# Reading a nanobody interface on a CobW C-terminal domain

The surface this nanobody covers is mostly β-sheet, edged by loops, with basic side chains set among hydrophobic ones. It belongs to a CobW C-terminal domain-containing protein from Alphaproteobacteria.

Target sequence: MLLGLAAAAEDDLDSRPSHHDDEDEHDHDDFETFSLDFAAVPEPQALVARLEPVIAAHDILRIKGFVAVEGKTMRLVVQAVGGRVQHYYDRDWQPGEGHTSRLVVIGQQGLDQAAISAAITDRN

Starting nanobody: QVQLQESGGGLVQAGGSLRLSCAASGSISSDSDMGWYRQAPGKEREFVAGILFPGLPLYADSVKGRFTISRDNAKNTVYLQMNSLKPEDTAVYYCAVAGPGDSIIEGGYRGIRIYWGQGTQVTVSS

The two are predicted to dock like this:
């Protein structure tokens, strides 16, 4: 027969579903994500500065990824959590990696992906 | 430098539950993403669920509402509670930890560093 289920699984998620007022029920399981690719940038500080208002204008929870910077051999890691944007060079680009940028955006369901992408890449 | 020890896979009938565990050791940053991918026969490896720094749970659409991911930071262990299992959940499940600077949900993208476990088989019989 059926092997023993791991049925000792805890009853449910720890979410105390009705503890909440009304905000948590709408948010717990409705995250969405998308990725955007773009070319190396000449001025990484300008990109980093654009992220803060984009996060404030949308329901973005995290942005993370790497940015190619014109004239630099190292990849620039960018991470934005809680409205703070951190960036640092973490390693050299390896042979065979494109010298291109890619960011992953995670937020609440209903992200305006086109608007966010345009704002991050300054392509309006 | 990162070692991943998976457990909890097995055979279960549809509608049943399993809980996967993955203990990670070695050089693991507290801000690393941890999670699970799976690969069914003849298919590409796909993201299942992750705990993304600073603690955001993210799920593939196919498992939302049925699977729950959690992490014990003191033990560097990630868990996947899988309920209401379906035959299409049959796959080898791989623990995954993203390297510094990388996102776990980009596990198939060139240049992203993911440390993989050896996999644990989950088989859901109808």
């Amino acid at each position: 027969m059926l092997l023993g289920l791991a049925a000792a699984a805890e009853d449910d998620l720890d979410s105390r579903p009705s503890h909440h007022d009304d905000e948590d029920e709408h948010d717990h399981d409705d995250f969405e994500t998308f990725s955007l690719d773009f070319a190396a940038v000449p001025e990484p500080q300008a990109l980093v500065a654009r992220l803060e208002p984009v996060i404030a204008a949308h329901d973005i929870l995290r942005i993370k990824g790497f940015v190619a910077v014109e004239g630099k051999t190292m990849r620039l890691v960018v991470q934005a959590v809680g409205g703070r944007v951190q960036h640092y060079y973490d390693r050299d680009w390896q042979p065979g990696e494109g010298h291109t940028s890619r960011l992953v955006v995670i937020g609440q369901q209903g992200l305006d992906q086109a608007a966010i992408s345009a704002a991050i890449t300054d392509r309006n | 430098q990162v070692q991943l020890q998976e457990s909890g896979g097995g055979l279960v009938q549809a509608g049943g539950s399993l809980r996967l565990s993955c203990a990670a050791s070695g050089s693991i940053s507290s801000d690393s993403d941890m999670g699970w991918y799976r690969q069914a026969p003849g298919k590409e490896r796909e993201f299942v669920a992750g705990i993304l720094f600073p603690g955001l749970p993210l799920y593939a659409d196919s498992v939302k509402g049925r699977f729950t991911i959690s992490r014990d930071n003191a033990k560097n262990t990630v868990y996947l509670q899988m309920n209401s299992l379906k035959p299409e959940d049959t796959a080898v499940y791989y623990c995954a930890v993203a390297g510094p600077g990388d996102s776990i949900i980009e596990g198939g993208y060139r240049g992203i560093r993911i440390y993989w476990g050896q996999g644990t088989q989950v088989t859901v019989s109808s």

Numbering runs sequentially along each chain and follows no antibody scheme. Every structure and binding outcome here is computed; none has been measured.

Initially, the binder's CDR1 and CDR2 loops gather around the target's Arg62 and Val81, while CDR3 reaches across target Lys64, Phe66, Arg75 and Arg102. Each round alters the best design so far and is compared with it.

## 1. Tyrosine 109 to leucine

With tyrosine 109 changed to leucine in CDR3, affinity for the target will probably decrease. The tyrosine hydrogen-bonds to target Asp37 and lies against Phe66 and Arg102. Leucine has neither the hydroxyl nor the reach, which may be why the variant finds no reliable pose.

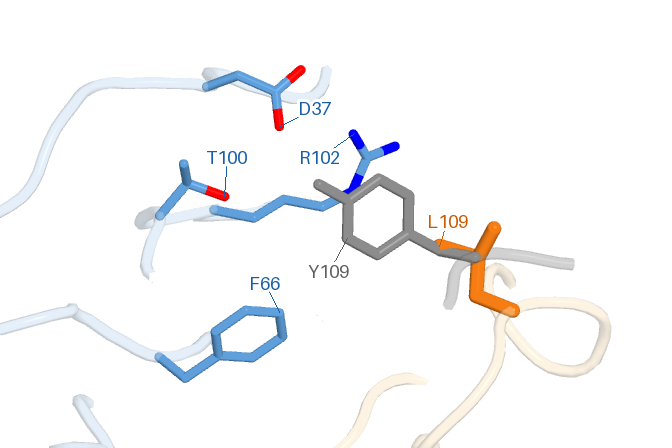
Tyrosine 109 to leucine, with the old side chain gray, the new one orange, and target Asp37, Phe66 and Arg102 blue. Throughout, dashed lines are the polar contacts of just the one model drawn; some don't hold up in repeat predictions, and the text doesn't count them.

## 2. Leucine 56 to tryptophan

Changing leucine 56 to tryptophan in CDR2 seems, in the models, to diminish affinity. The leucine only grazes target Leu61 and Arg62, and the variant cannot be placed with confidence. Light contact need not mean there is room for a large ring.

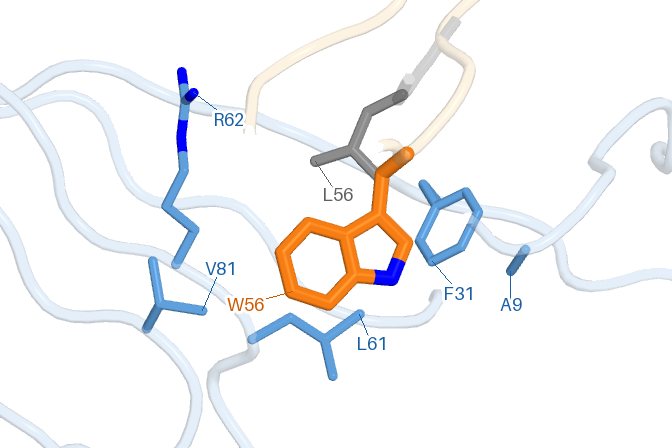
Leucine 56 to tryptophan, beside target Phe31, Leu61 and Arg62.

## 3. Leucine 58 to proline

Our calculations indicate that leucine 58 to proline, also in CDR2, disfavors complex formation. Leucine brushes target Phe31 and Thr33; with proline, the binding geometry becomes uncertain. Proline restricts the backbone and removes an amide hydrogen, so it may distort the loop.

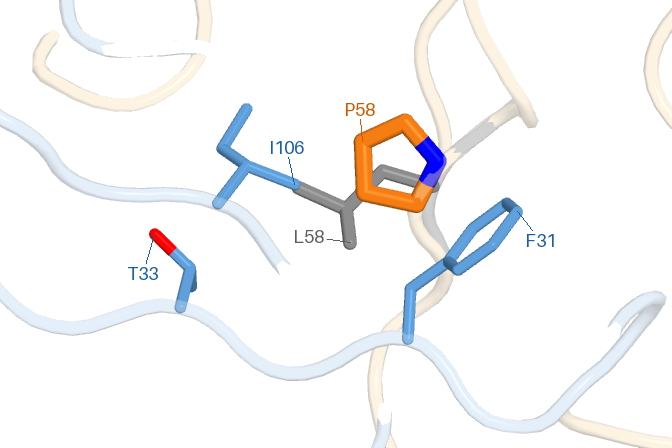
Leucine 58 to proline, overlaid on the earlier pose near target Phe31 and Thr33.

## 4. Isoleucine 105 to leucine and tyrosine 109 to arginine

If CDR3 takes both isoleucine 105 to leucine and tyrosine 109 to arginine, predicted affinity rises. Leu105 keeps the contact with target Thr33 but lets go of Val104. Arg109 gives up target Asp37 and Phe66 and rests against Arg102, despite their like charges.

The pose shifts: binder Asp33 gains a salt bridge to target Lys64, and binder Ser103 loses its hydrogen bond to target Arg62. This round alone cannot divide the credit. Both replacements carry forward in the new best design so far.

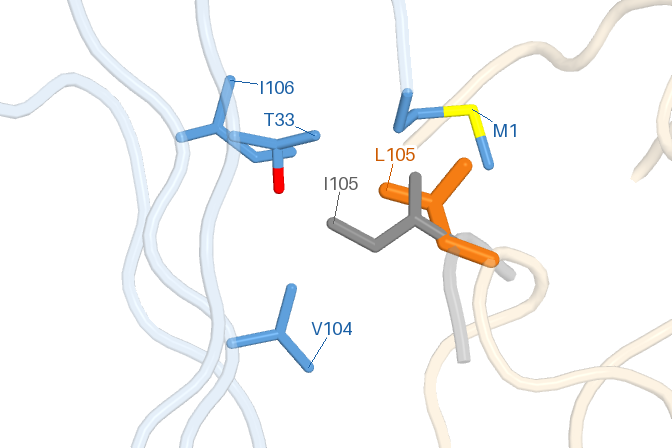
Isoleucine 105 to leucine, among target Thr33, Val104 and Ile106.

## 5. Aspartate 102 to threonine and arginine 109 to lysine

Pairing aspartate 102 to threonine with arginine 109 to lysine in CDR3 appears to cut modelled affinity sharply, leaving no dependable pose. Binder Asp102 makes a backbone hydrogen bond to target Lys64 and a salt bridge to Arg75, and threonine cannot supply that charge. Lysine lacks arginine's flat guanidinium for resting on target Arg102. Either could be responsible.

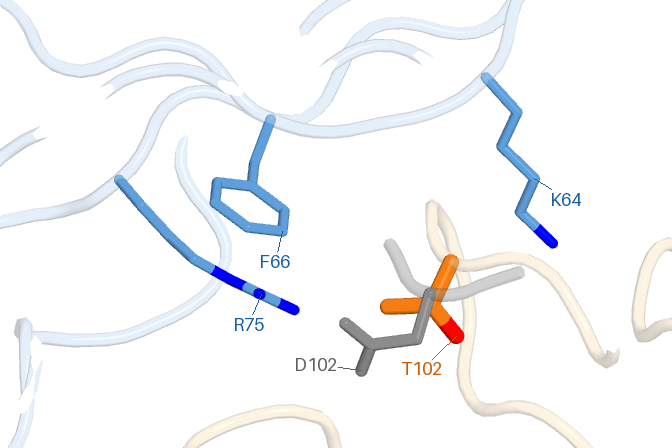
Aspartate 102 to threonine, overlaid on the earlier pose near target Lys64, Phe66 and Arg75.

## 6. Arginine 109 to tyrosine

By our calculations, returning arginine 109 to tyrosine disfavors the complex. The ring packs against target Phe66 and Arg102 but does not recover its hydrogen bond to Asp37. As the pose shifts, binder Asp33 leaves target Lys64 and binder Leu105 leaves target Thr33. With Leu105 present, then, arginine is preferred, perhaps for how it seats the whole loop.

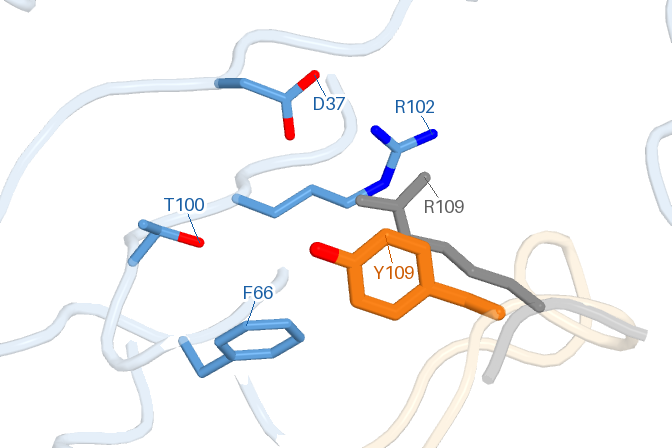
Arginine 109 to tyrosine, with the old binder overlaid on the new pose near target Asp37, Phe66 and Arg102.

## 7. Phenylalanine 53 to serine

With phenylalanine 53 changed to serine in CDR2, affinity will probably stay put. Phenylalanine packs against target Gln79 and Val81, and its backbone hydrogen-bonds to Arg62. Serine instead hydrogen-bonds to Gln79, while a shift brings binder Leu56 onto target Phe31 and Ile106. These gains may offset the missing ring. Phe53 stays.

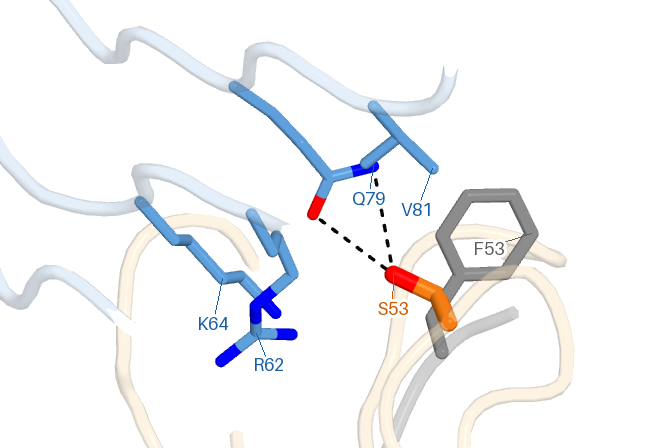
Phenylalanine 53 to serine, beside target Arg62, Gln79 and Val81.

## 8. Arginine 109 to tryptophan

Changing arginine 109 to tryptophan seems to lower predicted affinity. Like tyrosine, it covers target Phe66 and Arg102 and shifts the pose, separating binder Asp33 from target Lys64. Binder Leu56 gains target Phe31, and binder Glu106 hydrogen-bonds to target Ser35, apparently without making up the difference. Removing a like-charge pair does not automatically help.

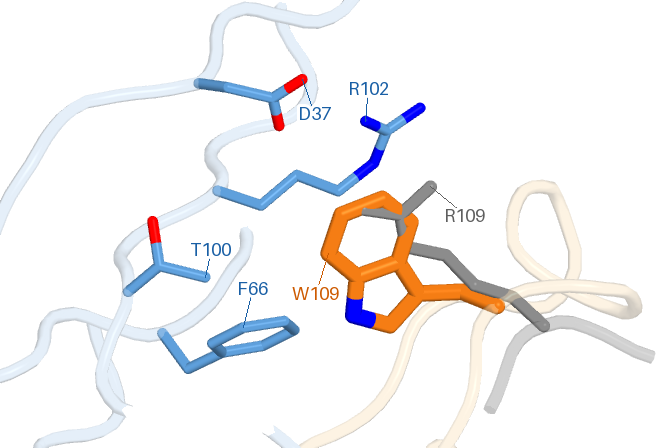
Arginine 109 to tryptophan, near target Asp37, Phe66 and Arg102.

## 9. Proline 100 to tryptophan and arginine 109 to tryptophan

Our calculations indicate that proline 100 to tryptophan, together with arginine 109 to tryptophan, strongly disfavors binding. No convincing pose emerges. Pro100, in CDR3, sits lightly against target Lys64 and Tyr88. Since Trp109 alone does less harm, Trp100 probably adds to the damage, through crowding or the loss of proline's rigidity.

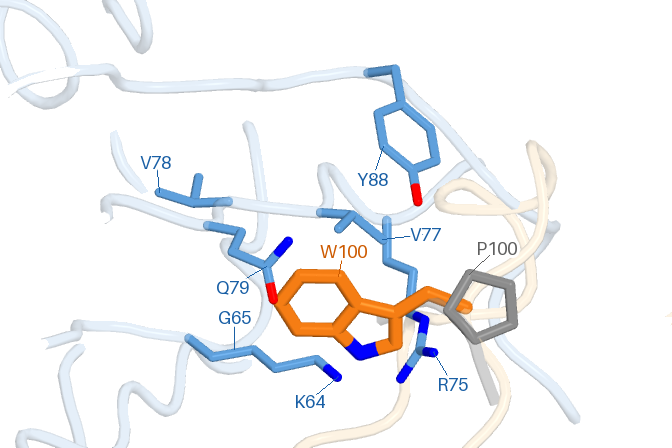
Proline 100 to tryptophan, overlaid on the earlier pose near target Lys64, Val77 and Tyr88.

## 10. Leucine 56 to valine

If leucine 56 goes to valine, expected affinity holds about steady. Valine keeps leucine's packing against target Leu61 and adds Phe31. Binder Leu52 gains target Ile106, while binder Asp33 loses target Lys64. This hydrophobic spot seems to accept a compact side chain more readily than tryptophan. Leu56 is retained.

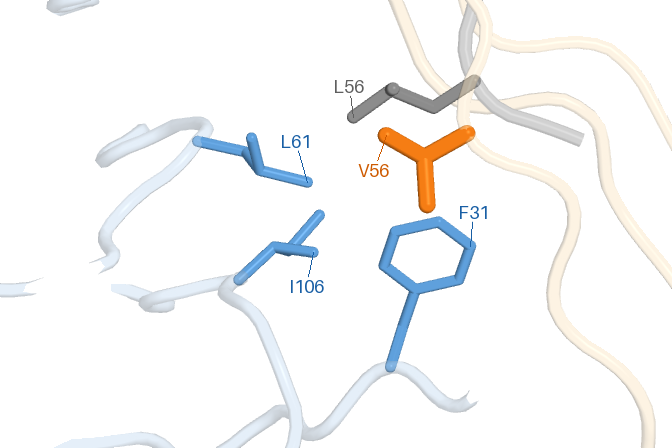
Leucine 56 to valine, among target Phe31, Leu61 and Ile106.

## 11. Aspartate 102 to tryptophan

Changing aspartate 102 to tryptophan seems to diminish computed affinity greatly, and the binder has no trustworthy placement. A bulky neutral ring replaces the carboxylate that pairs with target Arg75, and may also disturb the backbone bond to Lys64. This single replacement supports the suspicion from round 5 that the small acid matters.

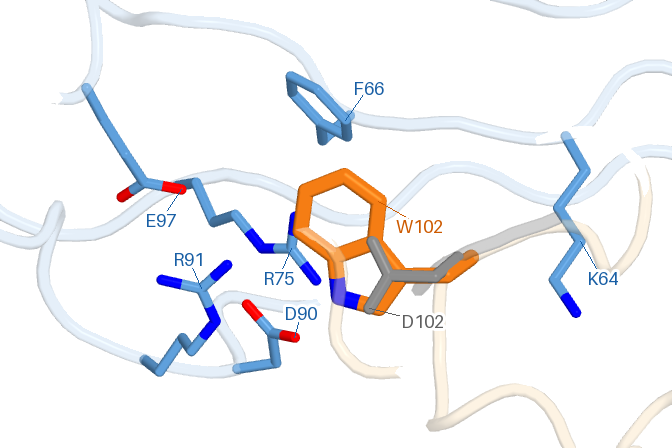
Aspartate 102 to tryptophan, overlaid on the earlier pose near target Lys64, Phe66 and Arg75.

## 12. Isoleucine 112 to arginine

In our calculations, isoleucine 112 to arginine in CDR3 weighs heavily against complex formation. Isoleucine rests on target Phe66, whereas the variant settles into no clear pose. Arginine likely spoils that hydrophobic contact while bringing positive charge toward target Arg75 and Arg91.

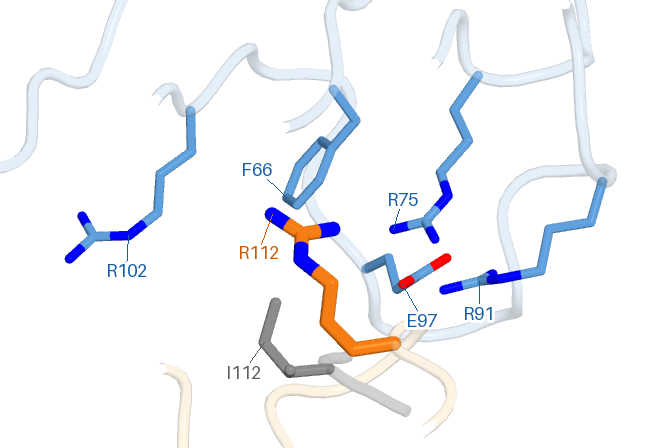
Isoleucine 112 to arginine, overlaid on the earlier pose near target Phe66, Arg75 and Arg91.

## 13. Serine 32 to asparagine

With serine 32 changed to asparagine in CDR1, affinity will probably increase. Neither residue touches the target consistently, so any effect is presumably indirect. The pose shifts, and binder Leu56 meets target Ile106, the binder's Pro100 backbone hydrogen-bonds to target Lys64, and binder Ser103 regains target Arg62.

Binder Arg113 also moves away from the like-charged target Arg91. Binder Asp33 loses target Lys64, so that salt bridge looks dispensable. Asn32 joins the best design so far.

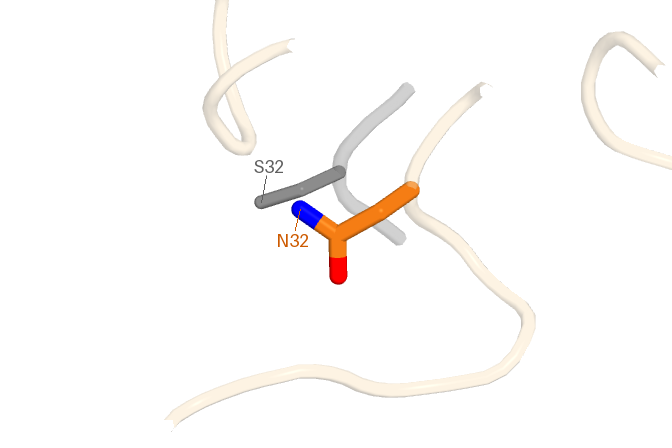
Serine 32 to asparagine, with no target residue close enough to draw.

## 14. Proline 57 to isoleucine

Changing proline 57 to isoleucine in CDR2 seems to enhance modelled affinity. Proline packs against target Phe31, which isoleucine only skims. In the shifted pose, binder Leu105 gains target Ile106, and binder Arg110 loses a hydrogen bond to the backbone of target Pro95. These contacts do not clearly explain the gain, though a freer backbone might. Ile57 carries forward.

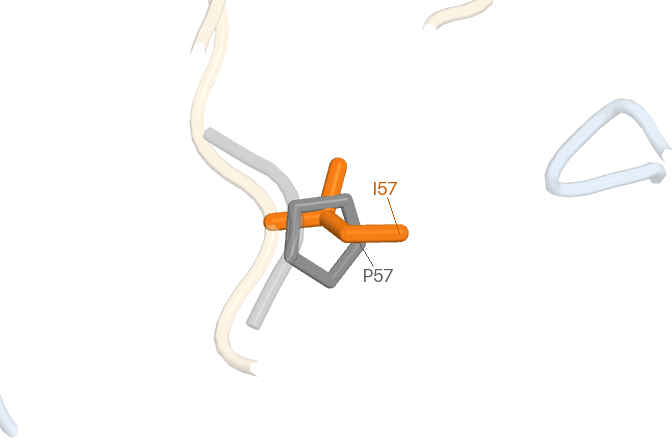
Proline 57 to isoleucine, with the old binder overlaid on the new pose and no target residue near enough to draw.

## 15. Glycine 101 to arginine

Our calculations indicate that glycine 101 to arginine in CDR3 strongly disfavors the complex, whose arrangement becomes uncertain. Glycine lies just within reach of target Lys64, Gly65, Arg75, Val77, Tyr88 and Asp90. So enclosed a position probably has no space for a long side chain.

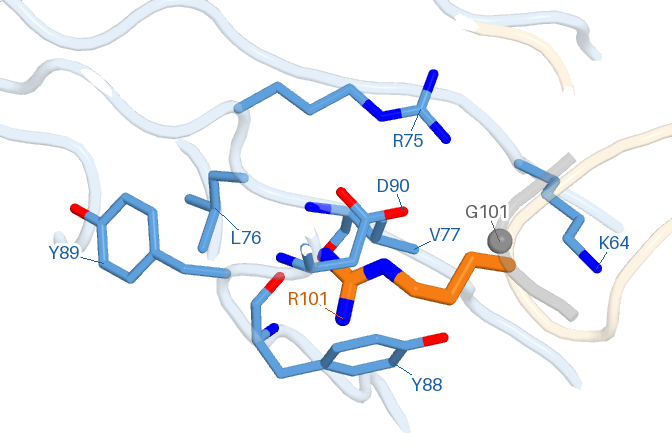
Glycine 101 to arginine, overlaid on the earlier pose near target Lys64, Arg75, Tyr88 and Asp90.

## 16. Glutamate 106 to glutamine

If glutamate 106 becomes glutamine in CDR3, predicted affinity falls steeply. Glutamate packs against target Val104 and Arg102 and forms a salt bridge with the latter. Glutamine keeps only Val104, and the binder adopts a different pose. The two side chains are nearly the same shape, which points to the charge as the important feature.

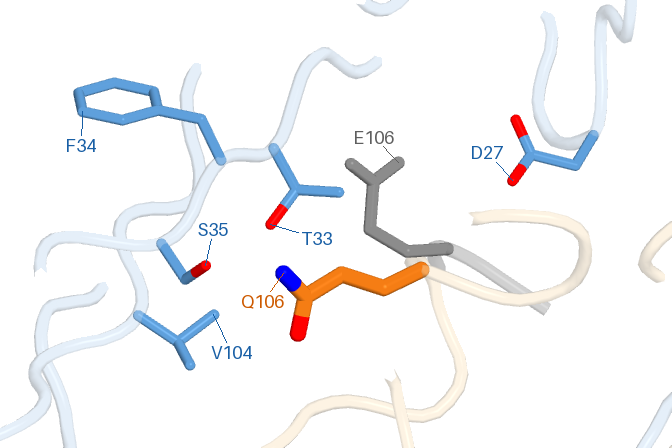
Glutamate 106 to glutamine, with the old binder overlaid on the new pose near target Thr33, Ser35 and Val104.

## 17. Leucine 52 to lysine

Changing leucine 52 to lysine in CDR2 appears to weaken computed binding severely, with no well-defined pose remaining. Leucine lies against target Arg62, a residue also held by binder Asp33 and Ser103. A positive charge here would plausibly repel the arginine and unsettle that network.

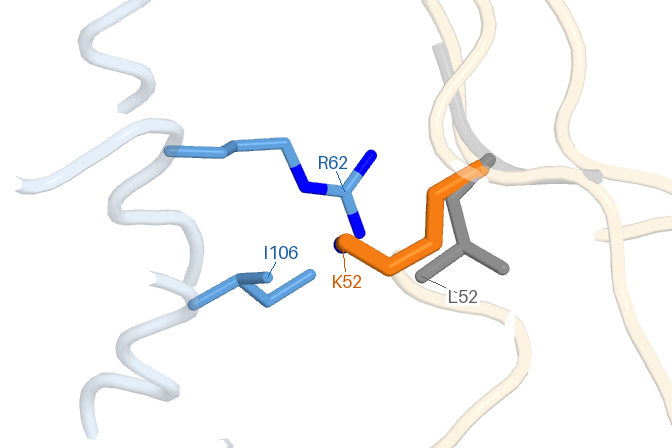
Leucine 52 to lysine, overlaid on the earlier pose near target Arg62 and Ile106.

## 18. Glycine 101 to aspartate

By our calculations, glycine 101 to aspartate greatly disfavors complex formation. Aspartate trades glycine's light contacts for a salt bridge to target Arg75 and packing against Phe66, but in a different pose. With both charges faring badly here, the likelier problem is space or backbone geometry.

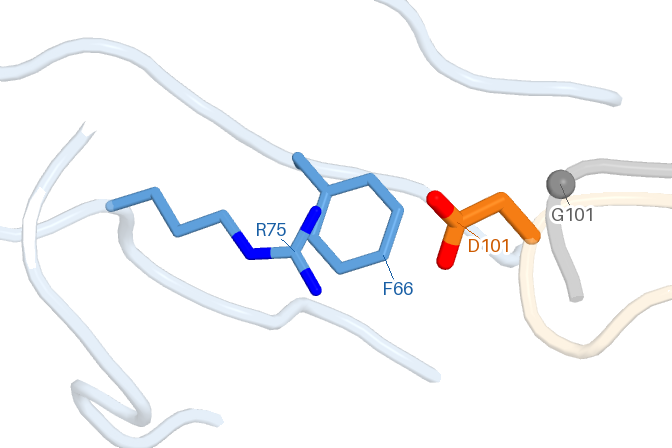
Glycine 101 to aspartate, with the old binder overlaid on the new pose near target Phe66 and Arg75.

## The resulting design

The best design overall comes from round 14 and carries Asn32, Ile57, Leu105 and Arg109. It is predicted to bind far better than the starting nanobody, with a confidently modelled interface.

Final sequence: QVQLQESGGGLVQAGGSLRLSCAASGSISSDNDMGWYRQAPGKEREFVAGILFPGLILYADSVKGRFTISRDNAKNTVYLQMNSLKPEDTAVYYCAVAGPGDSILEGGRRGIRIYWGQGTQVTVSS

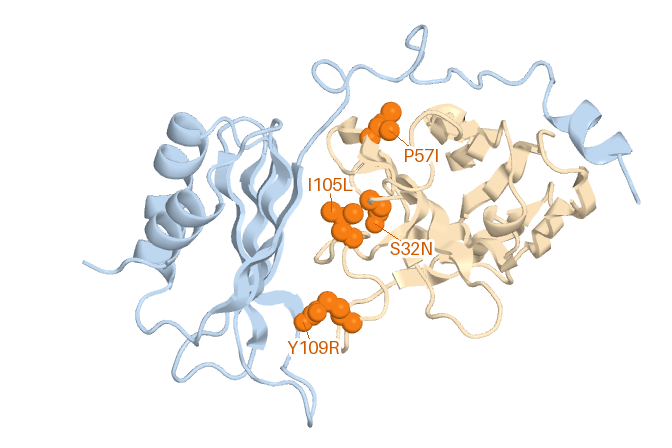
The whole final complex, with the target pale blue, the binder pale orange, and side chains that differ from the start as orange spheres.

## What this target wants from a binder

The predictions favor acids facing the target's arginines: binder Asp102 at Arg75, and binder Glu106 at Arg102. Binder Asp33 similarly pairs with target Arg62, though no round tests it. They also favor glycine at binder position 101, between two residues whose backbones bond to target Lys64.

Around these anchors, the models favor moderate hydrophobic side chains: binder Leu52 against target Arg62, Ile112 on target Phe66, and Leu56, Leu58 and Leu105 over the target's Phe31, Thr33, Leu61 and Ile106. Binder position 56 tolerates valine, and 53 tolerates serine. Alongside Leu105, arginine at 109 outperforms tyrosine and tryptophan. Asn32 and Ile57 help with little or no direct contact.

The predictions argue against removing the acid at binder position 102 or 106, placing positive charge at 52 or 112, adding bulk at 56, 101 or probably 100, and putting proline at 58.